Student: The target is a short-chain dehydrogenase from Bacilli: MMACVHDFGIIDDFTSQKNYEDYTPEKYHCISVDDDIISSLNQNLSIMKTYFHTVKNQKYGLAYCGITIIPPESLAIFYETVTSSKFFRKSDELNELASKIVQAAAEQKYMIHYGV

The starting nanobody is: QVQLQESGGGLVQAGGSLTLSCAVSGLTPSIKYLGWFRQAPGKEREFVAAIHVILGITYYTDSVKGRFTISRDNAKNTVFLQMNSLKPEDTAVYYCAAIRKIRGLGDLRAGNVDYWGQGTQVTVSS

In silico complex, binder last:
């Protein structure tokens, strides 16, 4: 079994000066979502404003092999993409991700994503 | 059927404050955003503020940031626009709006609005 996963967490102590380079999913209380599921969302996520590693590097969508910083203003598009997936009703992982997005939005926090 | 009814418009002095209300009925799960647009005489209807109906994330046009606040009372299905530090340039008809979805913040524009209210006049005198 090839277990390629994406990790998604919440940054409690976000600072615009930091370059997010370390692989520390535990620090951000990440949950994991299989790459097959995330790949099914990538086209719809390609319009979502994000940052790779630092807010000085504005991008769109998720880094395949890297770190994505997801700002609070993008969480609505992220939530809509996740909850509109045809896999959402039956995917425990997508439901967990949606709950993380709701939490981040309620707390007005950035999310962090680790690619495969 | 989504219905939107604005109230709270009127005449106010520059520097003053005003609260607009929008009573919302018939919301469907497909409506993701509620918001406010405005149209000054001779101008196009422009975006003012929006709120995501589930997440509560708010969006504002630059000219109103720090002065206007959009909020929602879920129990009463009412959307509010608190307008502070009003300027004569804020004079317009204000419309409540409902939008199904956006692909990005550039989609907060009149062409993507699915339902409009009737409008309420706000006049700011100097």
């Amino acid at each position: 079994m090839m277990a390629c996963v994406h990790d998604f967490g919440i940054i409690d102590d976000f600072t615009s000066q930091k370059n997010y380079e370390d692989y520390t999913p535990e620090k951000y209380h990440c949950i994991s979502v299989d790459d097959d599921i995330i790949s099914s969302l990538n086209q719809n996520l390609s319009i979502m404003k994000t940052y790779f590693h630092t807010v000085k590097n504005q991008k769109y969508g998720l880094a395949y092999c890297g770190i994505t910083i997801i700002p609070p203003e993008s969480l609505a598009i992220f939530y809509e993409t996740v909850t509109s997936s045809k896999f959402f009703r039956k995917s425990d992982e997508l439901n967990e991700l949606a709950s993380k997005i709701v939490q981040a939005a309620a707390e007005q926090k950035y999310m962090i994503h680790y690619g495969v | 059927q989504v219905q939107l009814q604005e109230s709270g418009g009127g005449l106010v002095q520059a520097g003053g404050s005003l609260t607009l209300s929008c009573a919302v009925s018939g919301l469907t799960p497909s409506i993701k955003y509620l918001g406010w647009f405005r149209q000054a005489p001779g101008k196009e209807r422009e975006f003012v503020a929006a709120i995501h109906v589930i997440l509560g994330i708010t969006y504002y046009t630059d000219s109103v940031k720090g002065r206007f606040t959009i909020s929602r009372d879920n129990a009463k299905n009412t959307v509010f626009l608190q307008m502070n530090s009003l300027k004569p340039e804020d004079t317009a008809v204000y419309y409540c709006a409902a939008i199904r979805k956006i692909r990005g913040l550039g989609d907060l524009r009149a062409g993507n609005v699915d339902y409009w209210g009737q409008g309420t006049q706000v006049t700011v005198s100097s």

The structures here are computed models, so every effect on binding is a prediction rather than a measurement.

What does the nanobody mutation R103->Y do, numbering straight along each chain?

Tutor: R103, in CDR3, only grazes the target's I47 and I77. Predicted binding stays about the same. Tyrosine brushes the same residues, and the binder's Y33 gains a hydrogen bond to the target's E80. Position 103 probably lies too near the edge for this swap to matter, and we keep the starting design.

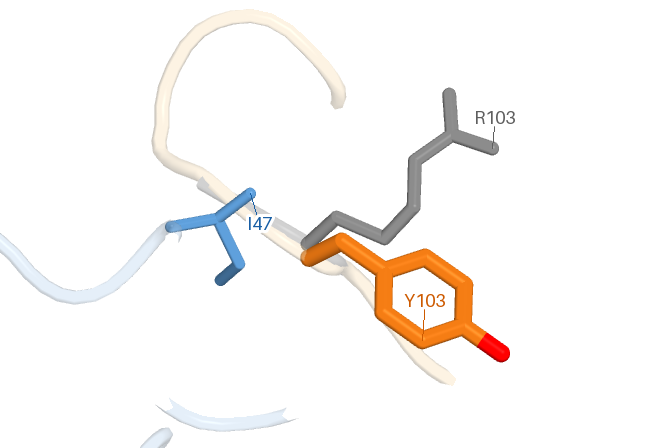
R103->Y near the target's I47, with the old side chain gray, the new one orange and target residues blue. Here and below, any dashes link polar atoms that lie close in one sampled model; the discussion ignores those that don't recur across predictions.

Student: What about Y59->R, in CDR2?

Tutor: The binder's Y59 rests against the target's E73 and hydrogen-bonds to its backbone. The mutant is a much poorer predicted binder, with no reliable placement on the target. Arginine might seem a natural partner for glutamate, but a flexible, charged chain apparently cannot replace a rigid ring presenting a hydroxyl to the backbone.

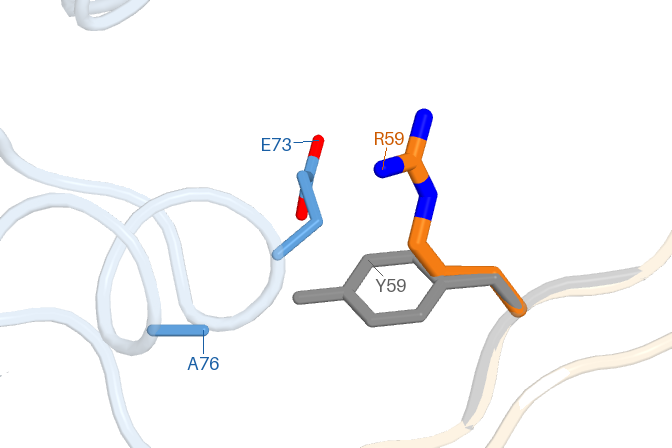
Y59->R, laid onto the earlier design's pose, beside the target's E73 and A76.

Student: And Y59->H?

Tutor: This replaces the same ring on the target's E73, and the modelled interface deteriorates sharply. No convincing arrangement of the complex emerges. Histidine is aromatic and can form hydrogen bonds, but it is probably too short to reach the backbone as tyrosine does.

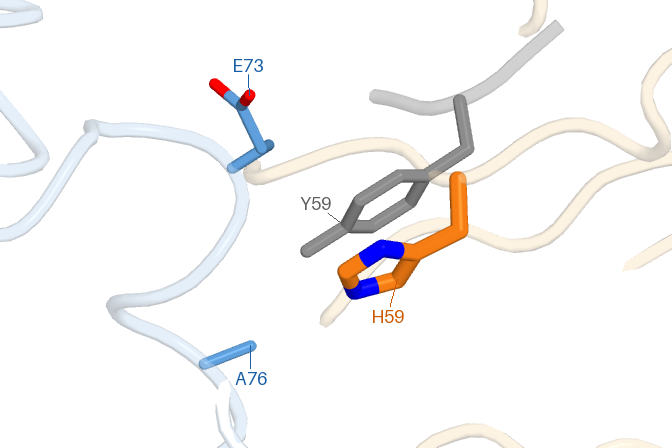
Y59->H with the target's E73 and A76.

Student: How does I57->Q fare?

Tutor: I57, also in CDR2, nestles against the target's L75, A76 and A105. The mutation brings a large predicted loss, and the nanobody's position becomes uncertain. Those helical target residues form a nonpolar patch, where a glutamine amide would likely shed water without finding good hydrogen-bond partners.

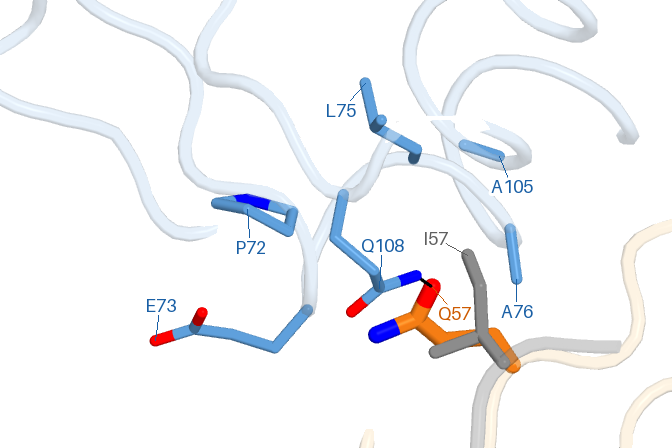
I57->Q among the target's P72, E73, L75, A76, A105 and Q108.

Student: What happens with I57->T?

Tutor: Again the isoleucine on the target's L75, A76 and A105 is replaced, and the result is a far poorer predicted binder. It has no dependable docking. Threonine keeps the branch near the backbone, but it is smaller and brings a hydroxyl to a greasy surface. Either difference could be responsible.

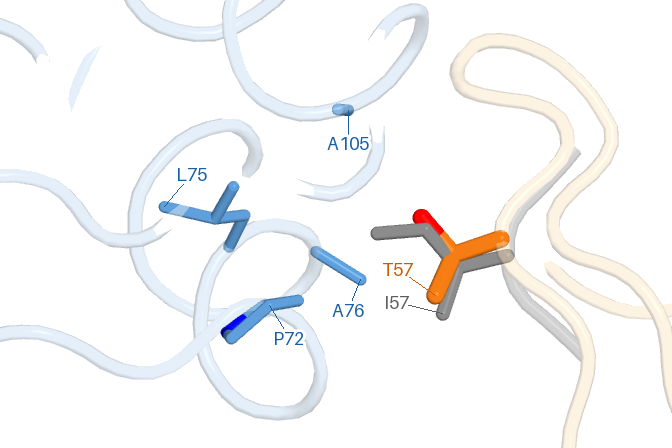
I57->T beside the target's P72, L75, A76 and A105.

Student: What does R103->S do?

Tutor: It removes the arginine that skims the target's I47 and I77. The prediction hardly moves. Serine retains only a faint contact with I47, which suggests that neither arginine's length nor its charge contributes much.

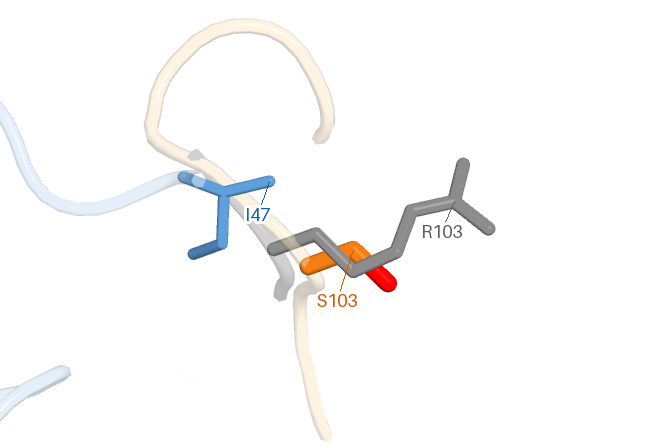
R103->S near the target's I47.

Student: And Y59->D?

Tutor: The tyrosine that lies on the target's E73 and bonds to its backbone becomes aspartate. The predicted loss is large, and the model cannot settle on a binding mode. Aspartate lacks both ring and reach, and its negative charge may also be repelled by E73.

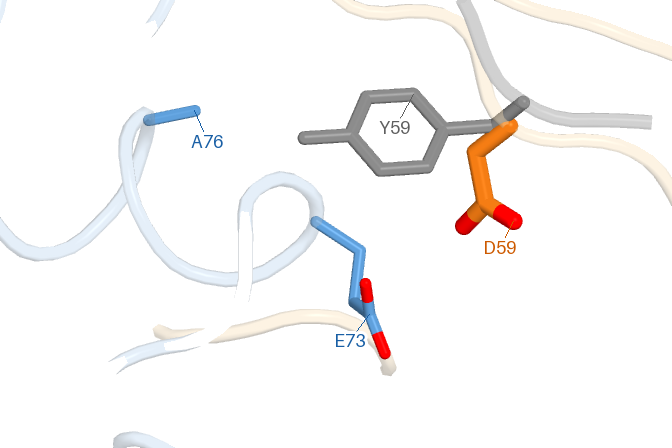
Y59->D with the target's E73 and A76.

Student: How about L55->F?

Tutor: The binder's L55, in CDR2, fits among the target's A76, Y79, V102 and A105. With phenylalanine the modelled interface deteriorates badly, leaving no trustworthy pose. Being hydrophobic is evidently not enough. A broad, rigid ring may be unable to fit a space that accommodates leucine.

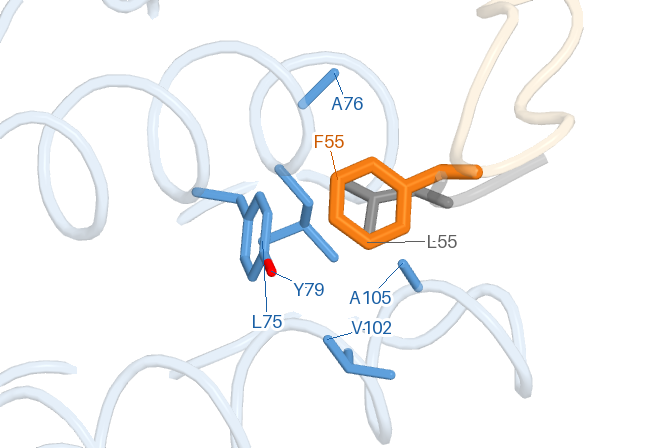
L55->F among the target's L75, A76, Y79, V102 and A105.

Student: And L55->E?

Tutor: This replaces the same leucine between the target's A76, Y79, V102 and A105. It too gives a large predicted loss, with no well-defined complex. Glutamate is closer to leucine in size, but burying a charge there is likely costly. Together, these mutants suggest that both shape and nonpolar character matter at 55.

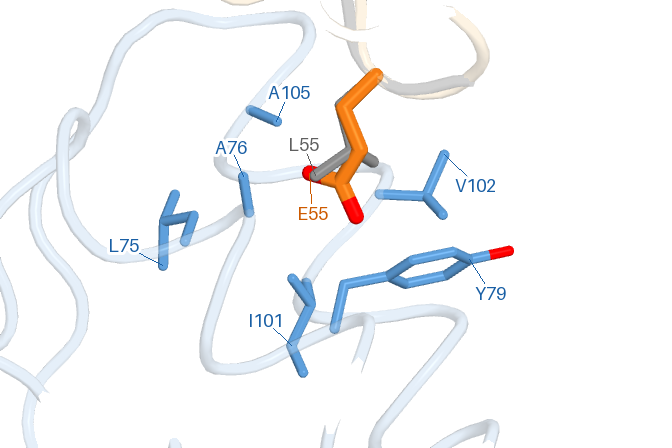
L55->E, laid onto the earlier design's pose, among the target's L75, A76, Y79, I101, V102 and A105.

Student: What does Y33->R do in CDR1?

Tutor: The binder's Y33 makes only glancing contact with the target's A76. Yet this is a much poorer predicted binder, and its docking is unresolved. So light a contact does not explain the result. The tyrosine may help support the nanobody's binding loops.

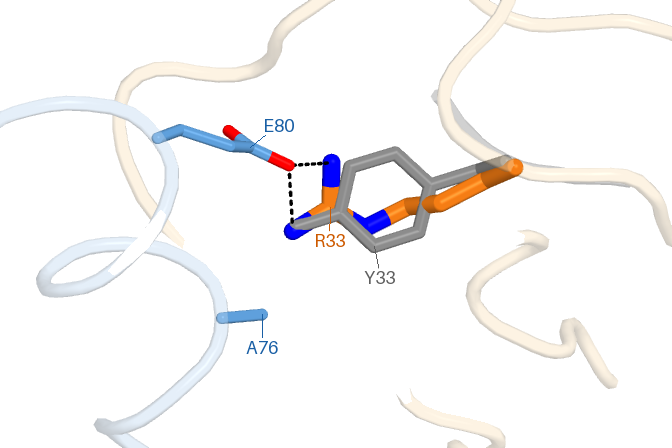
Y33->R near the target's A76 and E80.

Student: What about I54->L?

Tutor: I54, in CDR2, leans on the target's Y79. The modelled interface is about as good as before. Leucine keeps that contact, although the binder's K32 stops packing against the target's E80. The Y79 ring seems to accept either branched hydrocarbon, and the mutation is not carried forward.

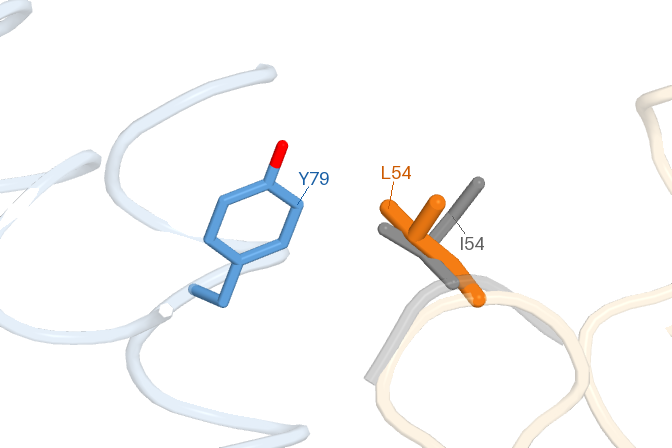
I54->L against the target's Y79.

Student: And R103->F?

Tutor: The arginine has just its faint contacts with the target's I47 and I77. There is no appreciable predicted gain or loss. Phenylalanine merely brushes I47, so the added hydrophobic ring appears to find little to hold on to.

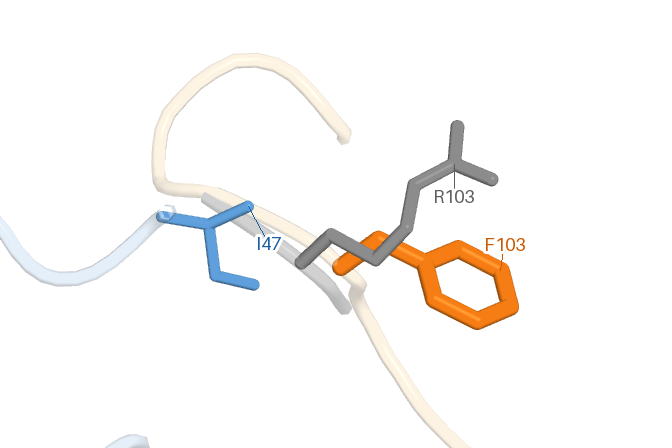
R103->F near the target's I47.

Student: How does I57->V compare?

Tutor: It shortens the side chain seated on the target's L75, A76 and A105. Predicted binding is essentially unchanged, so we keep isoleucine. Valine only lightly touches the target's P72, E73 and A105, while the binder's Y33 gains packing and a hydrogen bond with the target's E80, perhaps compensating. Valine and threonine have nearly the same shape, so polarity is the likelier reason for the loss with threonine.

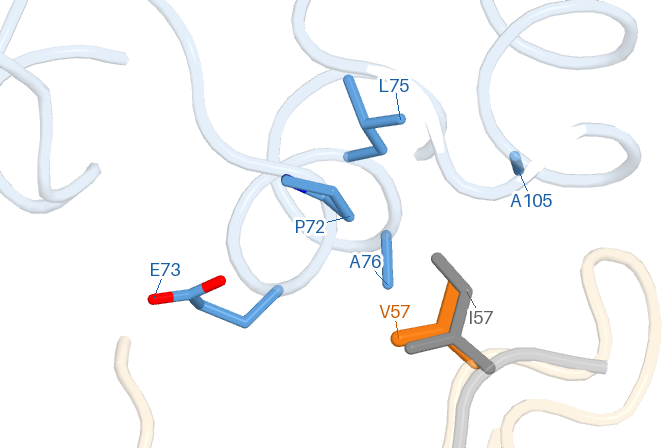
I57->V among the target's P72, E73, L75, A76 and A105.

Student: What happens with Y59->S?

Tutor: Here the tyrosine that packs against and hydrogen-bonds to the target's E73 becomes serine. The modelled interface deteriorates greatly, and no credible pose remains. Serine has a hydroxyl, but holds it much closer to its own backbone. All the replacements tried here fit the idea that ring and hydroxyl are needed together.

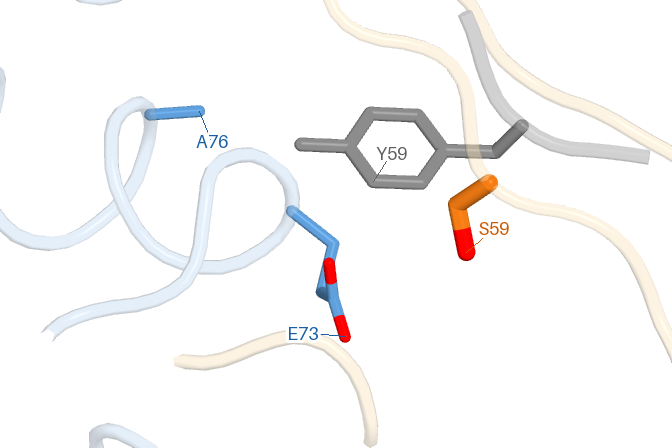
Y59->S with the target's E73 and A76.

Student: What about H52->Y?

Tutor: H52, in CDR2, sits against the target's A76 and hydrogen-bonds to E80. The mutation gives a large predicted gain and becomes the best design so far. Tyrosine keeps both interactions and adds packing against the target's Y79 and E80, although the binder's L55 loses its hold on A76. The larger ring probably covers more of the helix while still offering the glutamate a hydrogen-bond donor.

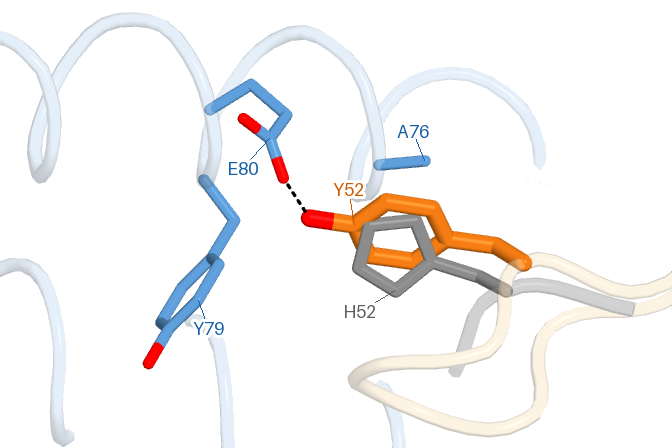
H52->Y against the target's A76, Y79 and E80.

Student: With Y52 in place, what does Y33->D do?

Tutor: The binder's Y33 still just grazes the target's A76. Against the best design so far, the predicted loss is large. Aspartate makes no lasting target contact, and the binder's Y59 loses its hydrogen bond to the backbone of the target's E73, though the binder's I102 gains contact with the target's E80. Since opposite charges both fare badly at 33, losing the ring may be what unsettles the binding surface.

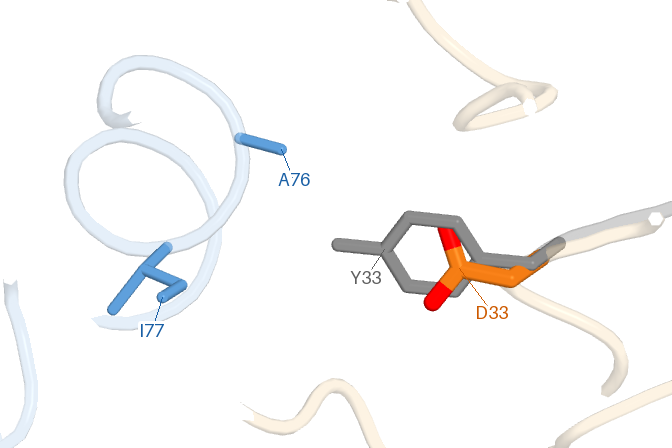
Y33->D near the target's A76 and I77.

Student: And R103->G, also on the Y52 design?

Tutor: In that design, R103 only skims the target's I47. The modelled interface improves, making this the best design so far, with both mutations carried forward. Glycine itself just brushes the target's I77, but its neighbor in the binder, I102, now presses against the target's A76 and E80. Glycine's backbone freedom may let CDR3 settle closer. Tyrosine, serine and phenylalanine offer no such freedom, but they were tried alongside H52, so the comparison is imperfect.

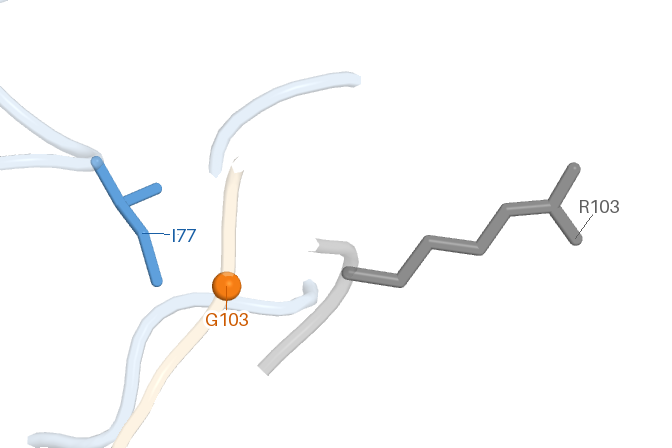
R103->G near the target's I77, with the old binder laid onto the new pose.

Student: What does Y52->N do to that design?

Tutor: There, the binder's Y52 lies against the target's A76 and E80 and hydrogen-bonds to E80. The mutant is a far poorer predicted binder and is set aside. Asparagine keeps only the A76 contact. The binder's K32 loses its packing on E80, and its I102 comes away from A76 and E80. New contacts from the binder's L55 to A76, and from its L105 to the target's E73, do not make up for this. Asparagine is probably too short to engage E80 as histidine and tyrosine do.

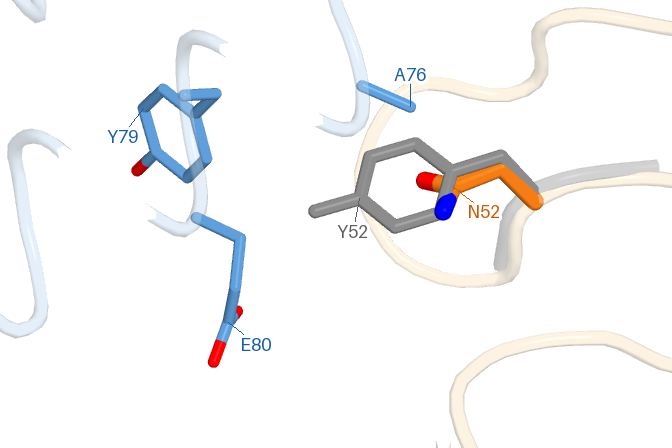
Y52->N beside the target's A76, Y79 and E80.

Student: Which design is best overall?

Tutor: The one with H52->Y and R103->G. It is a far better predicted binder than the start, and its interface is modelled with confidence: QVQLQESGGGLVQAGGSLTLSCAVSGLTPSIKYLGWFRQAPGKEREFVAAIYVILGITYYTDSVKGRFTISRDNAKNTVFLQMNSLKPEDTAVYYCAAIRKIGGLGDLRAGNVDYWGQGTQVTVSS

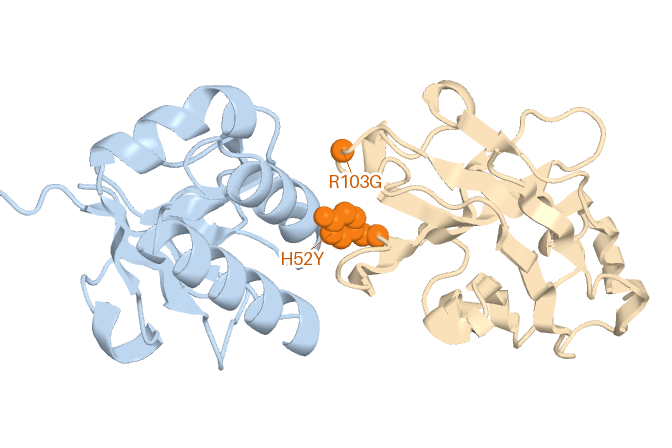
The whole final complex, with the target pale blue, the binder pale orange and the side chains that differ from the start as orange spheres.

Student: So what does this target want from a binder?

Tutor: The predictions favor covering the nonpolar helical surface around its L75, A76, Y79 and A105, while engaging its glutamates E73 and E80. CDR2 does most of this. Tyrosine at binder position 52 combines packing with a hydrogen bond to E80, which also forms a salt bridge with the binder's K32. Tyrosine at 59 rests on E73 and reaches its backbone.

For the nonpolar surface, the predictions favor branched hydrocarbon side chains on the binder: isoleucine or leucine at 54, leucine at 55, and isoleucine or valine at 57. In CDR3 they favor glycine at 103, with I102 lying against the target's A76, I77 and E80.

They argue against charge or an aromatic ring at binder position 55, polar side chains at 57, a short amide at 52, and giving up tyrosine at 59. They also argue against replacing the binder's Y33 with a charged residue, however little it seems to touch the target.